# Shaping an antibody Fv against a bacterial UBA domain protein

The target is a UBA domain-containing protein from an Actinomycetes bacterium: MRRRTDHIVGETTEIIEPNGSDQSKVESWRLHVLMEAGYPLSLAERLAGSEADLHRAGELVGQGCAPETAVAILI

The starting antibody Fv is: VH: EVKLVESGGGLVQPGGSLSLSCAASGFEHDDYFMTWVRQPPGKALEWLALILSSKSNYTTEYSASVKGRFTISRDNSQSILYLQMNALRAEDSATYYCTRQDILDESKEYWGQGTTLTVSS VL: DIQMTQSPASLSVSVGETVTITCRATKNLNGEVAWYQQKQGRSPQLLVYANSKLADGVPSRFSGSGSGTQFSLRINSLQSEDFGNYYCQHFLLSPQTFGGGTKLEIK

The two are predicted to dock like this:
């Protein structure tokens, strides 16, 4: 029998706040994509608010680069 | 090999409910966010919902057309993605696909074969 | 939400011709665009991601390009297996909406 803790109903938190600007919505999405790639929150926030290329950011950590080093390369 | 197999489609009356499943294999389920996309017969693809991994506390987002009626969920231990559909309408008739999408990893994204829902009286 | 207007809705061409399919967005997409091919009765297959990067196994006769609000998929020297439906999708923010599709038919 499957336990409740194994079945995850996600939080209904909007990725983008309803009255945020278009740029704020883009940054919120960038933040979540970076966290999904393995960047810790503080580093993901810095990259999301910058002009850093997300695909490059994903490449760096996918190749084994430490997140701190990846940020130094990108910003 | 990455594989996604949807199931649970069928014939339902308006106002009814149905739950779809997407069995996944070939990857660590919690490493990826997962989505549902549908396609009514002869019409365009429509993005429906996503659920992120534990890295983003399983945050969800829904299209306006289904928000409040559909619930996306996942069971990482069994590698199954779910879509609970309530208050079904005729316009919900479609083939439903699950996807594993990875915008940053440059690996191929993956789609299942689809499962078909028909909402009819 | 970002709306994606895809054109043309359908196109009738001969094998060997070159075609261009266009998507226009209501907002600058920063190159966060993918293109898909879908054969009748089958699921979509990724062709291009990140505007211009070819997915694994996709022939080099396919190419993506564009910037800002306008993006294109170009198919050089069409082959018989290229006929089907094509869709664009953006990934700038959520929801990640699709274009309305282009049906590519043999003349």
């Amino acid at each position: 029998m499957r336990r409740r803790t194994d079945h995850i109903v996600g939080e209904t938190t909007e990725i983008i706040e309803p009255n945020g600007s278009d740029q704020s919505k883009v940054e919120s999405w960038r933040l979540h994509v970076l966290m999904e790639a393995g960047y810790p929150l503080s580093l993901a926030e810095r990259l999301a608010g910058s002009e850093a290329d997300l695909h490059r950011a994903g490449e760096l950590v996918g190749q084994g680069c430490a997140p701190e080093t990846a940020v130094a390369i990108l910003i | 090999e990455v594989k996604l197999v949807e199931s649970g489609g069928g014939l339902v009356q308006p106002g009814g409910s149905l739950s779809l499943s997407c069995a996944a294999s070939g990857f660590e389920h919690d490493d990826y966010f997962m989505t549902w996309v549908r396609q009514p017969p002869g019409k365009a693809l429509e993005w429906l919902a996503l659920i992120l991994s534990s890295k983003s506390n399983y945050t969800t987002e829904y299209s306006a057309s289904v928000k409040g009626r559909f619930t996306i969920s996942r069971d990482n231990s069994q590698s199954i993605l779910y879509l609970q559909m309530n208050a079904l309408r005729a316009e919900d008739s479609a083939t439903y696909y699950c996807t594993r999408q990875d915008i940053l990893d440059e690996s191929k994204e993956y789609w299942g074969q689809g499962t078909t829902l028909t909402v009819s009286s | 939400d970002i709306q994606m207007t895809q054109s043309p809705a359908s196109l009738s061409v001969s094998v060997g011709e070159t075609v261009t399919i266009t998507c226009r967005a209501t907002k600058n997409l920063n190159g966060e665009v993918a293109w898909y091919q879908q054969k009748q009765g089958r699921s979509p297959q990724l062709l291009v991601y990140a505007n211009s990067k070819l997915a694994d196994g996709v022939p080099s006769r396919f190419s993506g390009s564009g910037s800002g609000t306008q993006f294109s998929l170009r198919i050089n020297s069409l082959q018989s297996e290229d006929f089907g439906n094509y869709y664009c999708q953006h990934f700038l923010l959520s929801p990640q909406t699709f274009g309305g599709g282009t049906k590519l038919e043999i003349k």

The site is largely helical, with target Trp29, Val33 and Leu54 offering hydrophobic surface beside the polar His32, Glu36 and His55. All structures and outcomes here are computed, and none is measured.

Binder residues are marked HC (heavy chain) or LC (light chain) and numbered sequentially along each chain; unmarked residues belong to the target. Each mutant is built on and compared with the baseline, the best design so far.

## 1. What do HC serine 107 to phenylalanine and LC asparagine 30 to arginine do?

Neither HC Ser107 (CDR-H3) nor LC Asn30 (CDR-L1) steadily touches the target. Predicted binding is greatly reduced. The phenylalanine reaches Leu54 and His55, but HC Leu104 loses Val33 and Leu54. The arginine sits against target Arg30, so charge repulsion may contribute.

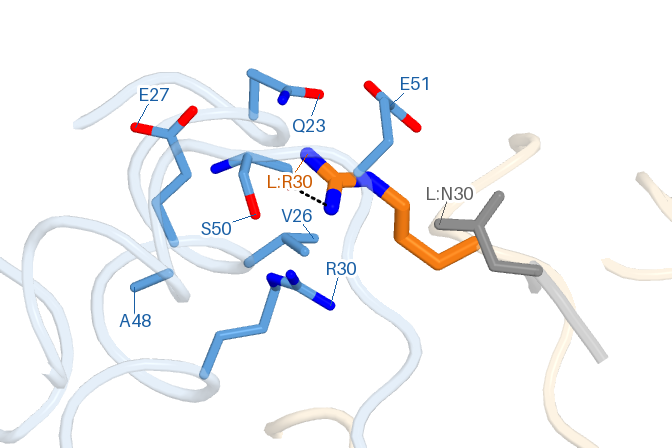
LC asparagine 30 to arginine near target Arg30 and Ser50, with the old side chain gray, the new orange and the target blue. Throughout, dashed lines are the polar contacts of just the one model drawn; the text goes by what most predictions agree on, which may be fewer bonds.

## 2. How about HC leucine 50 to isoleucine and LC leucine 93 to valine?

HC Leu50 (CDR-H2) rests on Trp29, and LC Leu93 (CDR-L3) on Lys25. Predicted binding is essentially unchanged. Isoleucine keeps Trp29 and valine adds Val26 and Trp29, while CDR-H2 loses some hold on Met35 and Glu36, perhaps an even trade.

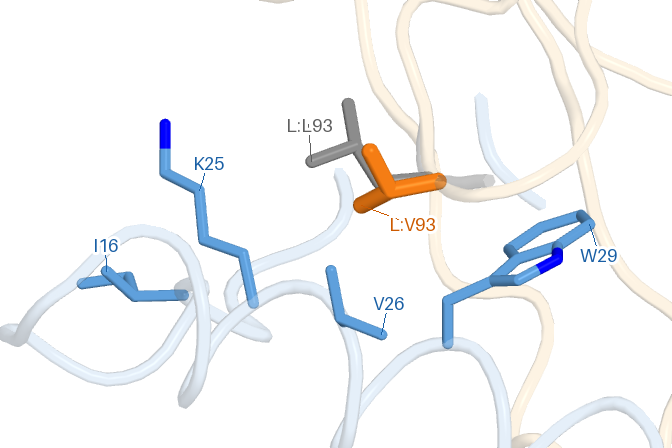
LC leucine 93 to valine, with target Lys25, Val26 and Trp29.

## 3. What follows from HC leucine 52 to methionine and LC glutamate 32 to tyrosine?

HC Leu52 (CDR-H2) contacts His32 and Glu36, and LC Glu32 (CDR-L1) hydrogen-bonds to His55. The mutant comes out ahead in the prediction and becomes the baseline.

Methionine lies across Trp29 and His32. Tyrosine covers Leu54 and His55 while hydrogen-bonding to Asp53 and the Leu54 backbone. A neutral ring plausibly suits this acidic neighborhood better than glutamate, though the changes share the credit. The gain comes despite lost CDR-H2 hydrogen bonds to Glu36.

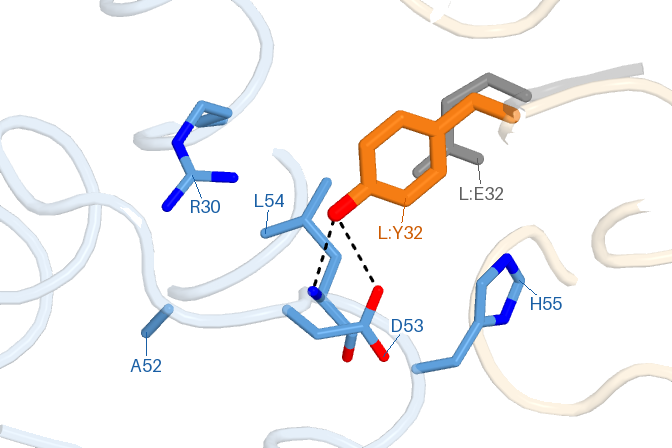
LC glutamate 32 to tyrosine, with target Asp53, Leu54 and His55.

## 4. What about HC threonine 59 to tryptophan and LC leucine 93 to tryptophan?

HC Thr59 (CDR-H2) grazes His32, while LC Leu93 now touches Lys25 and Val26. The pair is computed to be strongly unfavorable. HC Trp59 reaches Ile15 and His32, and LC Trp93 keeps only Val26. HC Phe33 loses Trp29, His32 and Val33, suggesting that the added bulk disturbs the central packing.

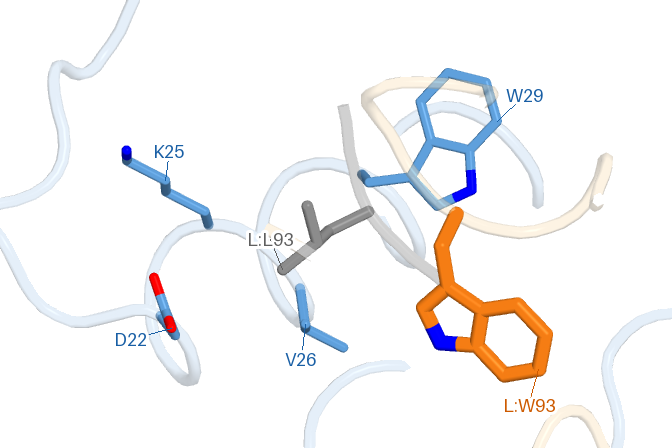
LC leucine 93 to tryptophan, with target Lys25, Val26 and Trp29.

## 5. How do HC isoleucine 103 to valine and LC phenylalanine 91 to tyrosine fare?

HC Ile103 (CDR-H3) sits against Trp29 and Val33, and LC Phe91 (CDR-L3) hydrogen-bonds to Trp29 through its backbone. Predicted binding is improved, and both changes join the baseline.

Those contacts all survive. The tyrosine also hydrogen-bonds to and leans on His55, which LC Tyr49 now touches too. The added hydroxyl is a plausible reason, but valine's contribution cannot be separated.

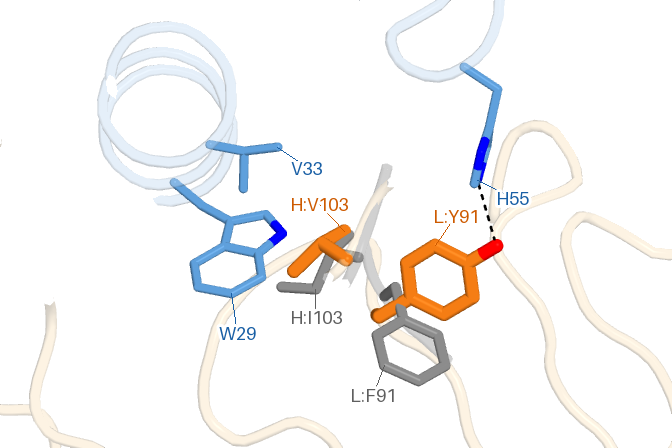
HC isoleucine 103 to valine and LC phenylalanine 91 to tyrosine, with target Trp29, Val33 and His55.

## 6. What comes of HC serine 56 to isoleucine and LC leucine 93 to threonine?

HC Ser56 (CDR-H2) hydrogen-bonds to His32, and LC Leu93 meets Lys25 and Val26. The prediction is about level with the baseline, which stays. Isoleucine trades the hydrogen bond for packing on His32, Met35 and Glu36. Threonine bonds to the Lys25 backbone and touches Val26 and Trp29. Gains and losses may cancel.

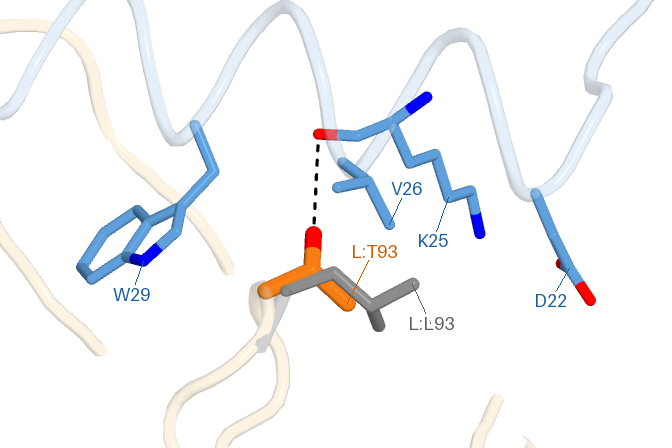
LC leucine 93 to threonine, with target Lys25, Val26 and Trp29.

## 7. What happens with HC leucine 104 to phenylalanine and LC asparagine 30 to arginine?

HC Leu104 (CDR-H3) nestles among Val33, Leu54 and His55, while LC Asn30 has no stable partner. The mutant scores far below the baseline in predicted binding. No reliable complex emerges; the ring may crowd that patch, or the arginine may repel target Arg30.

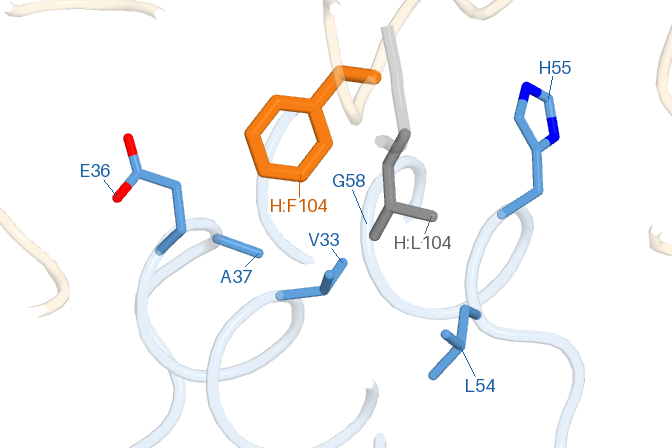
HC leucine 104 to phenylalanine, with target Val33, Leu54 and His55.

## 8. And LC asparagine 30 to arginine with LC leucine 92 to tyrosine?

LC Asn30 makes no lasting contact, and LC Leu92 (CDR-L3) rests on Val26. The pair is expected to reduce affinity sharply. The binding position becomes uncertain. This arginine has now accompanied large predicted losses with three different partners, which makes it suspect without isolating it.

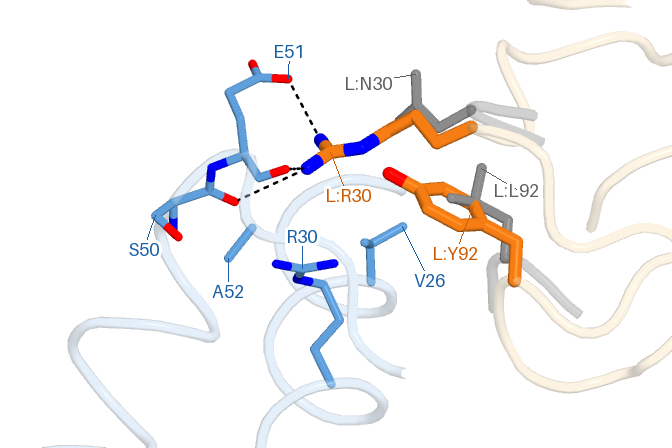
LC leucine 92 to tyrosine and LC asparagine 30 to arginine, with target Val26 and Arg30.

## 9. What do HC phenylalanine 33 to tyrosine and HC leucine 104 to alanine bring?

HC Phe33 (CDR-H1) spans Trp29, His32, Val33 and Glu36, and HC Leu104 covers Val33, Leu54 and His55. The mutant comes out far behind in the prediction. With no dependable structure, causes are guesses: the hydroxyl may lack room, and alanine may leave hydrophobic surface uncovered.

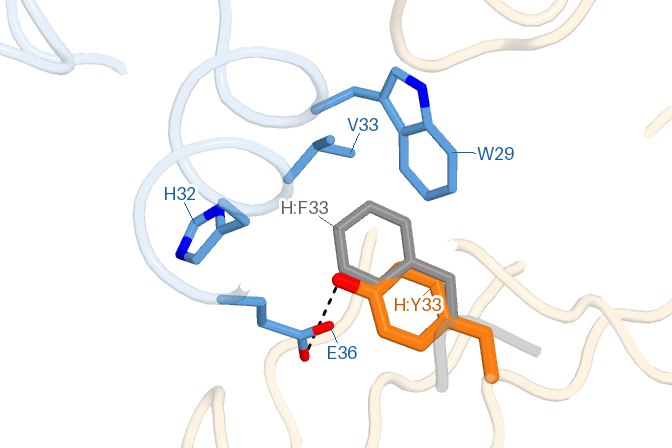
HC phenylalanine 33 to tyrosine, with target Trp29, His32, Val33 and Glu36.

## 10. How about HC phenylalanine 33 to leucine and HC glutamine 101 to histidine?

HC Phe33 lies along the Trp29 helix, and HC Gln101 (CDR-H3) just brushes Trp29. Predicted binding drops steeply. Leucine only skims Glu36, histidine finds no steady partner, and HC Leu104 loses Val33. The flat ring probably provides coverage that leucine cannot.

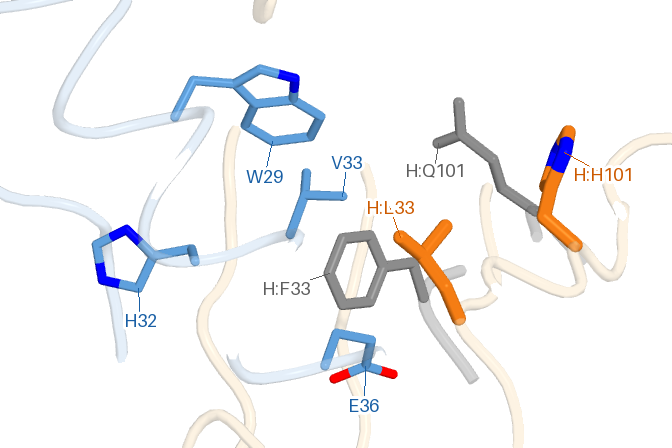
HC phenylalanine 33 to leucine and HC glutamine 101 to histidine, with target Trp29 and Glu36.

## 11. What follows from HC glutamate 106 to tyrosine and LC leucine 93 to threonine?

HC Glu106 (CDR-H3) has no regular contact, while LC Leu93 touches Lys25 and Val26. Predicted binding hardly moves, so neither change is kept. The tyrosine also stays unengaged, and threonine repeats its contacts from mutant 6. Both positions appear to allow some variation.

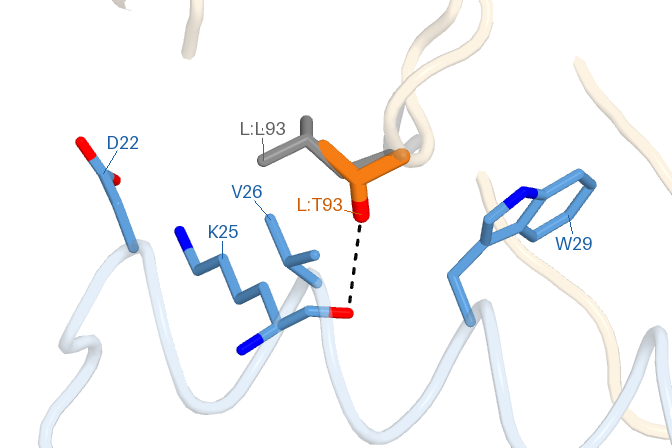
LC leucine 93 to threonine, with target Lys25, Val26 and Trp29.

## 12. What about HC tyrosine 58 to glutamate and LC leucine 92 to histidine?

HC Tyr58 (CDR-H2) leans on Val9 in a target loop, and LC Leu92 on Val26. The combination is computed to be highly unfavorable. The antibody cannot be placed with confidence, perhaps because both changes put more polar groups against valines.

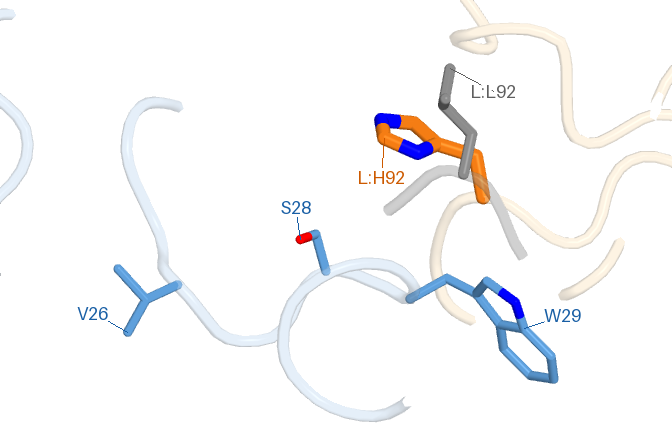
LC leucine 92 to histidine, with target Val26 and Trp29.

## 13. How do HC serine 53 to arginine and LC leucine 92 to tyrosine fare?

HC Ser53 (CDR-H2) hydrogen-bonds to Glu36, and LC Leu92 contacts Val26. Predicted binding is much reduced. Arginine could in principle pair with Glu36, but no trustworthy arrangement appears. Either larger side chain may be hard to accommodate.

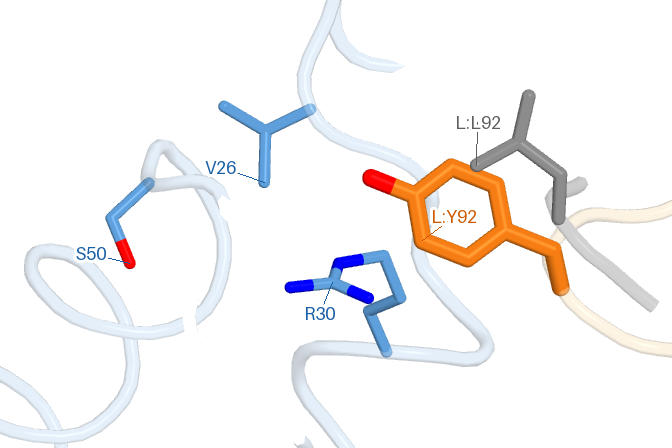
LC leucine 92 to tyrosine, with target Val26 and Arg30.

## 14. What comes of HC methionine 52 to glutamine and LC glutamine 96 to threonine?

HC Met52 covers Trp29 and His32, and LC Gln96 (CDR-L3) also meets Trp29. These changes are expected to reduce affinity greatly. The modelled complex is unreliable, but one more polar and one shorter side chain could both loosen the packing around Trp29.

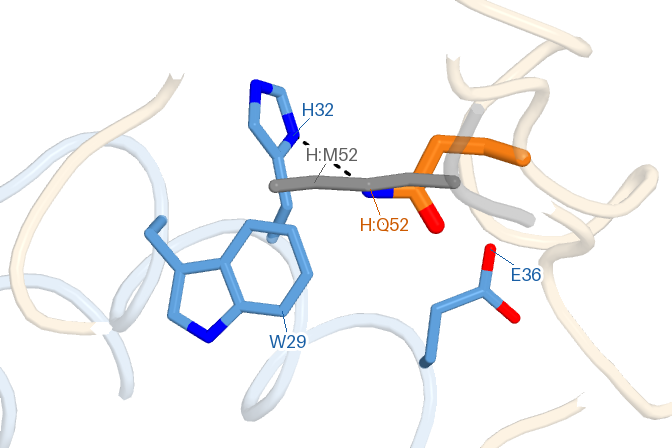
HC methionine 52 to glutamine, with target Trp29, His32 and Glu36.

## 15. What happens with HC phenylalanine 33 to tyrosine and LC leucine 93 to isoleucine?

HC Phe33 sits over Trp29, His32, Val33 and Glu36, and LC Leu93 over Lys25 and Val26. In the prediction, the mutant falls far behind. Its placement is unresolved. Since LC position 93 tolerates valine and threonine, the tyrosine shared with mutant 9 seems the likelier cause.

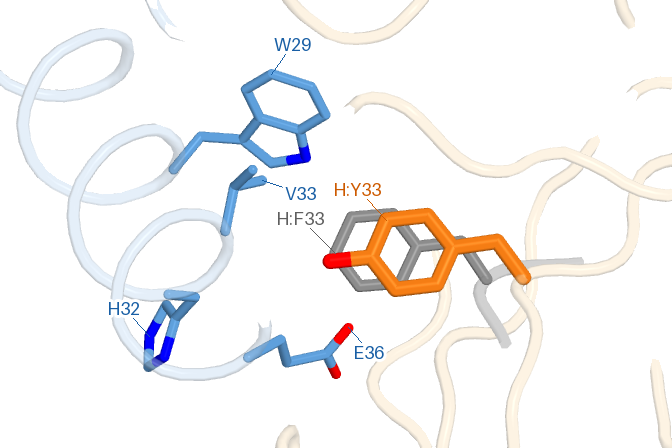
HC phenylalanine 33 to tyrosine, with target Trp29, His32 and Val33.

## 16. And HC valine 103 to methionine with LC tyrosine 32 to leucine?

HC Val103 touches Trp29 and Val33, while LC Tyr32 engages Asp53, Leu54 and His55. Predicted binding scores far below the baseline. No clear binding mode remains. Leucine cannot make tyrosine's side-chain hydrogen bonds, and methionine may fit poorly where branched residues sit.

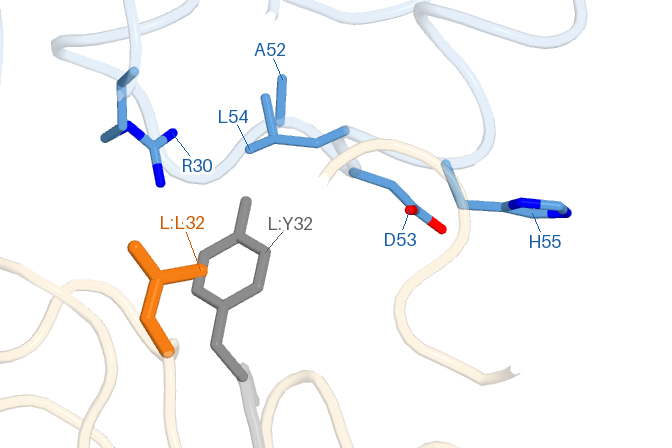
LC tyrosine 32 to leucine, with target Asp53, Leu54 and His55.

## 17. What do HC methionine 52 to serine and LC tyrosine 91 to valine do?

HC Met52 lies on Trp29 and His32, and LC Tyr91 hydrogen-bonds to Trp29 and His55. The result is computed to be very unfavorable. The docking is again doubtful; shrinking both side chains probably removes packing as well as the bond to His55.

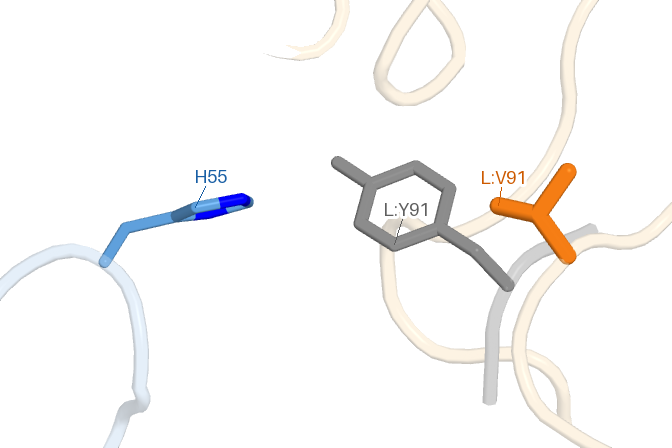
LC tyrosine 91 to valine, with target His55.

## The resulting design

Mutant 5 is the best overall, carrying HC Met52, HC Val103, LC Tyr32 and LC Tyr91. Its modelled interface is confident, and its predicted binding is far better than the starting design's.

Its sequence is: VH: EVKLVESGGGLVQPGGSLSLSCAASGFEHDDYFMTWVRQPPGKALEWLALIMSSKSNYTTEYSASVKGRFTISRDNSQSILYLQMNALRAEDSATYYCTRQDVLDESKEYWGQGTTLTVSS VL: DIQMTQSPASLSVSVGETVTITCRATKNLNGYVAWYQQKQGRSPQLLVYANSKLADGVPSRFSGSGSGTQFSLRINSLQSEDFGNYYCQHYLLSPQTFGGGTKLEIK

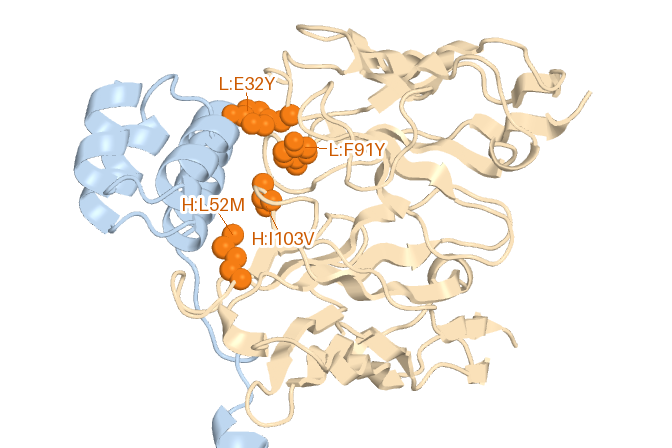
The whole complex, with the target pale blue, the binder pale orange and the changed side chains as orange spheres.

## What this target wants

The predictions favor close hydrophobic packing around Trp29, His32 and Val33: phenylalanine at HC 33, methionine at HC 52, valine at HC 103 and leucine at HC 104. Around His55, they favor tyrosines at LC 32 and LC 91, which both pack and hydrogen-bond. Alongside these, the best design keeps LC Leu92 on Val26, HC Tyr58 on Val9 and the small HC Ser53 bonded to Glu36.

HC 50, HC 56, HC 106 and LC 93 accept some substitutions without predicted gain. The predictions disfavor arginine at LC 30 near target Arg30, rings at LC 92, added tryptophans at HC 59 and LC 93, small or polar residues at HC 52, and replacing HC Phe33 or HC Leu104. Because every change comes paired with another, these single-position preferences remain inferences.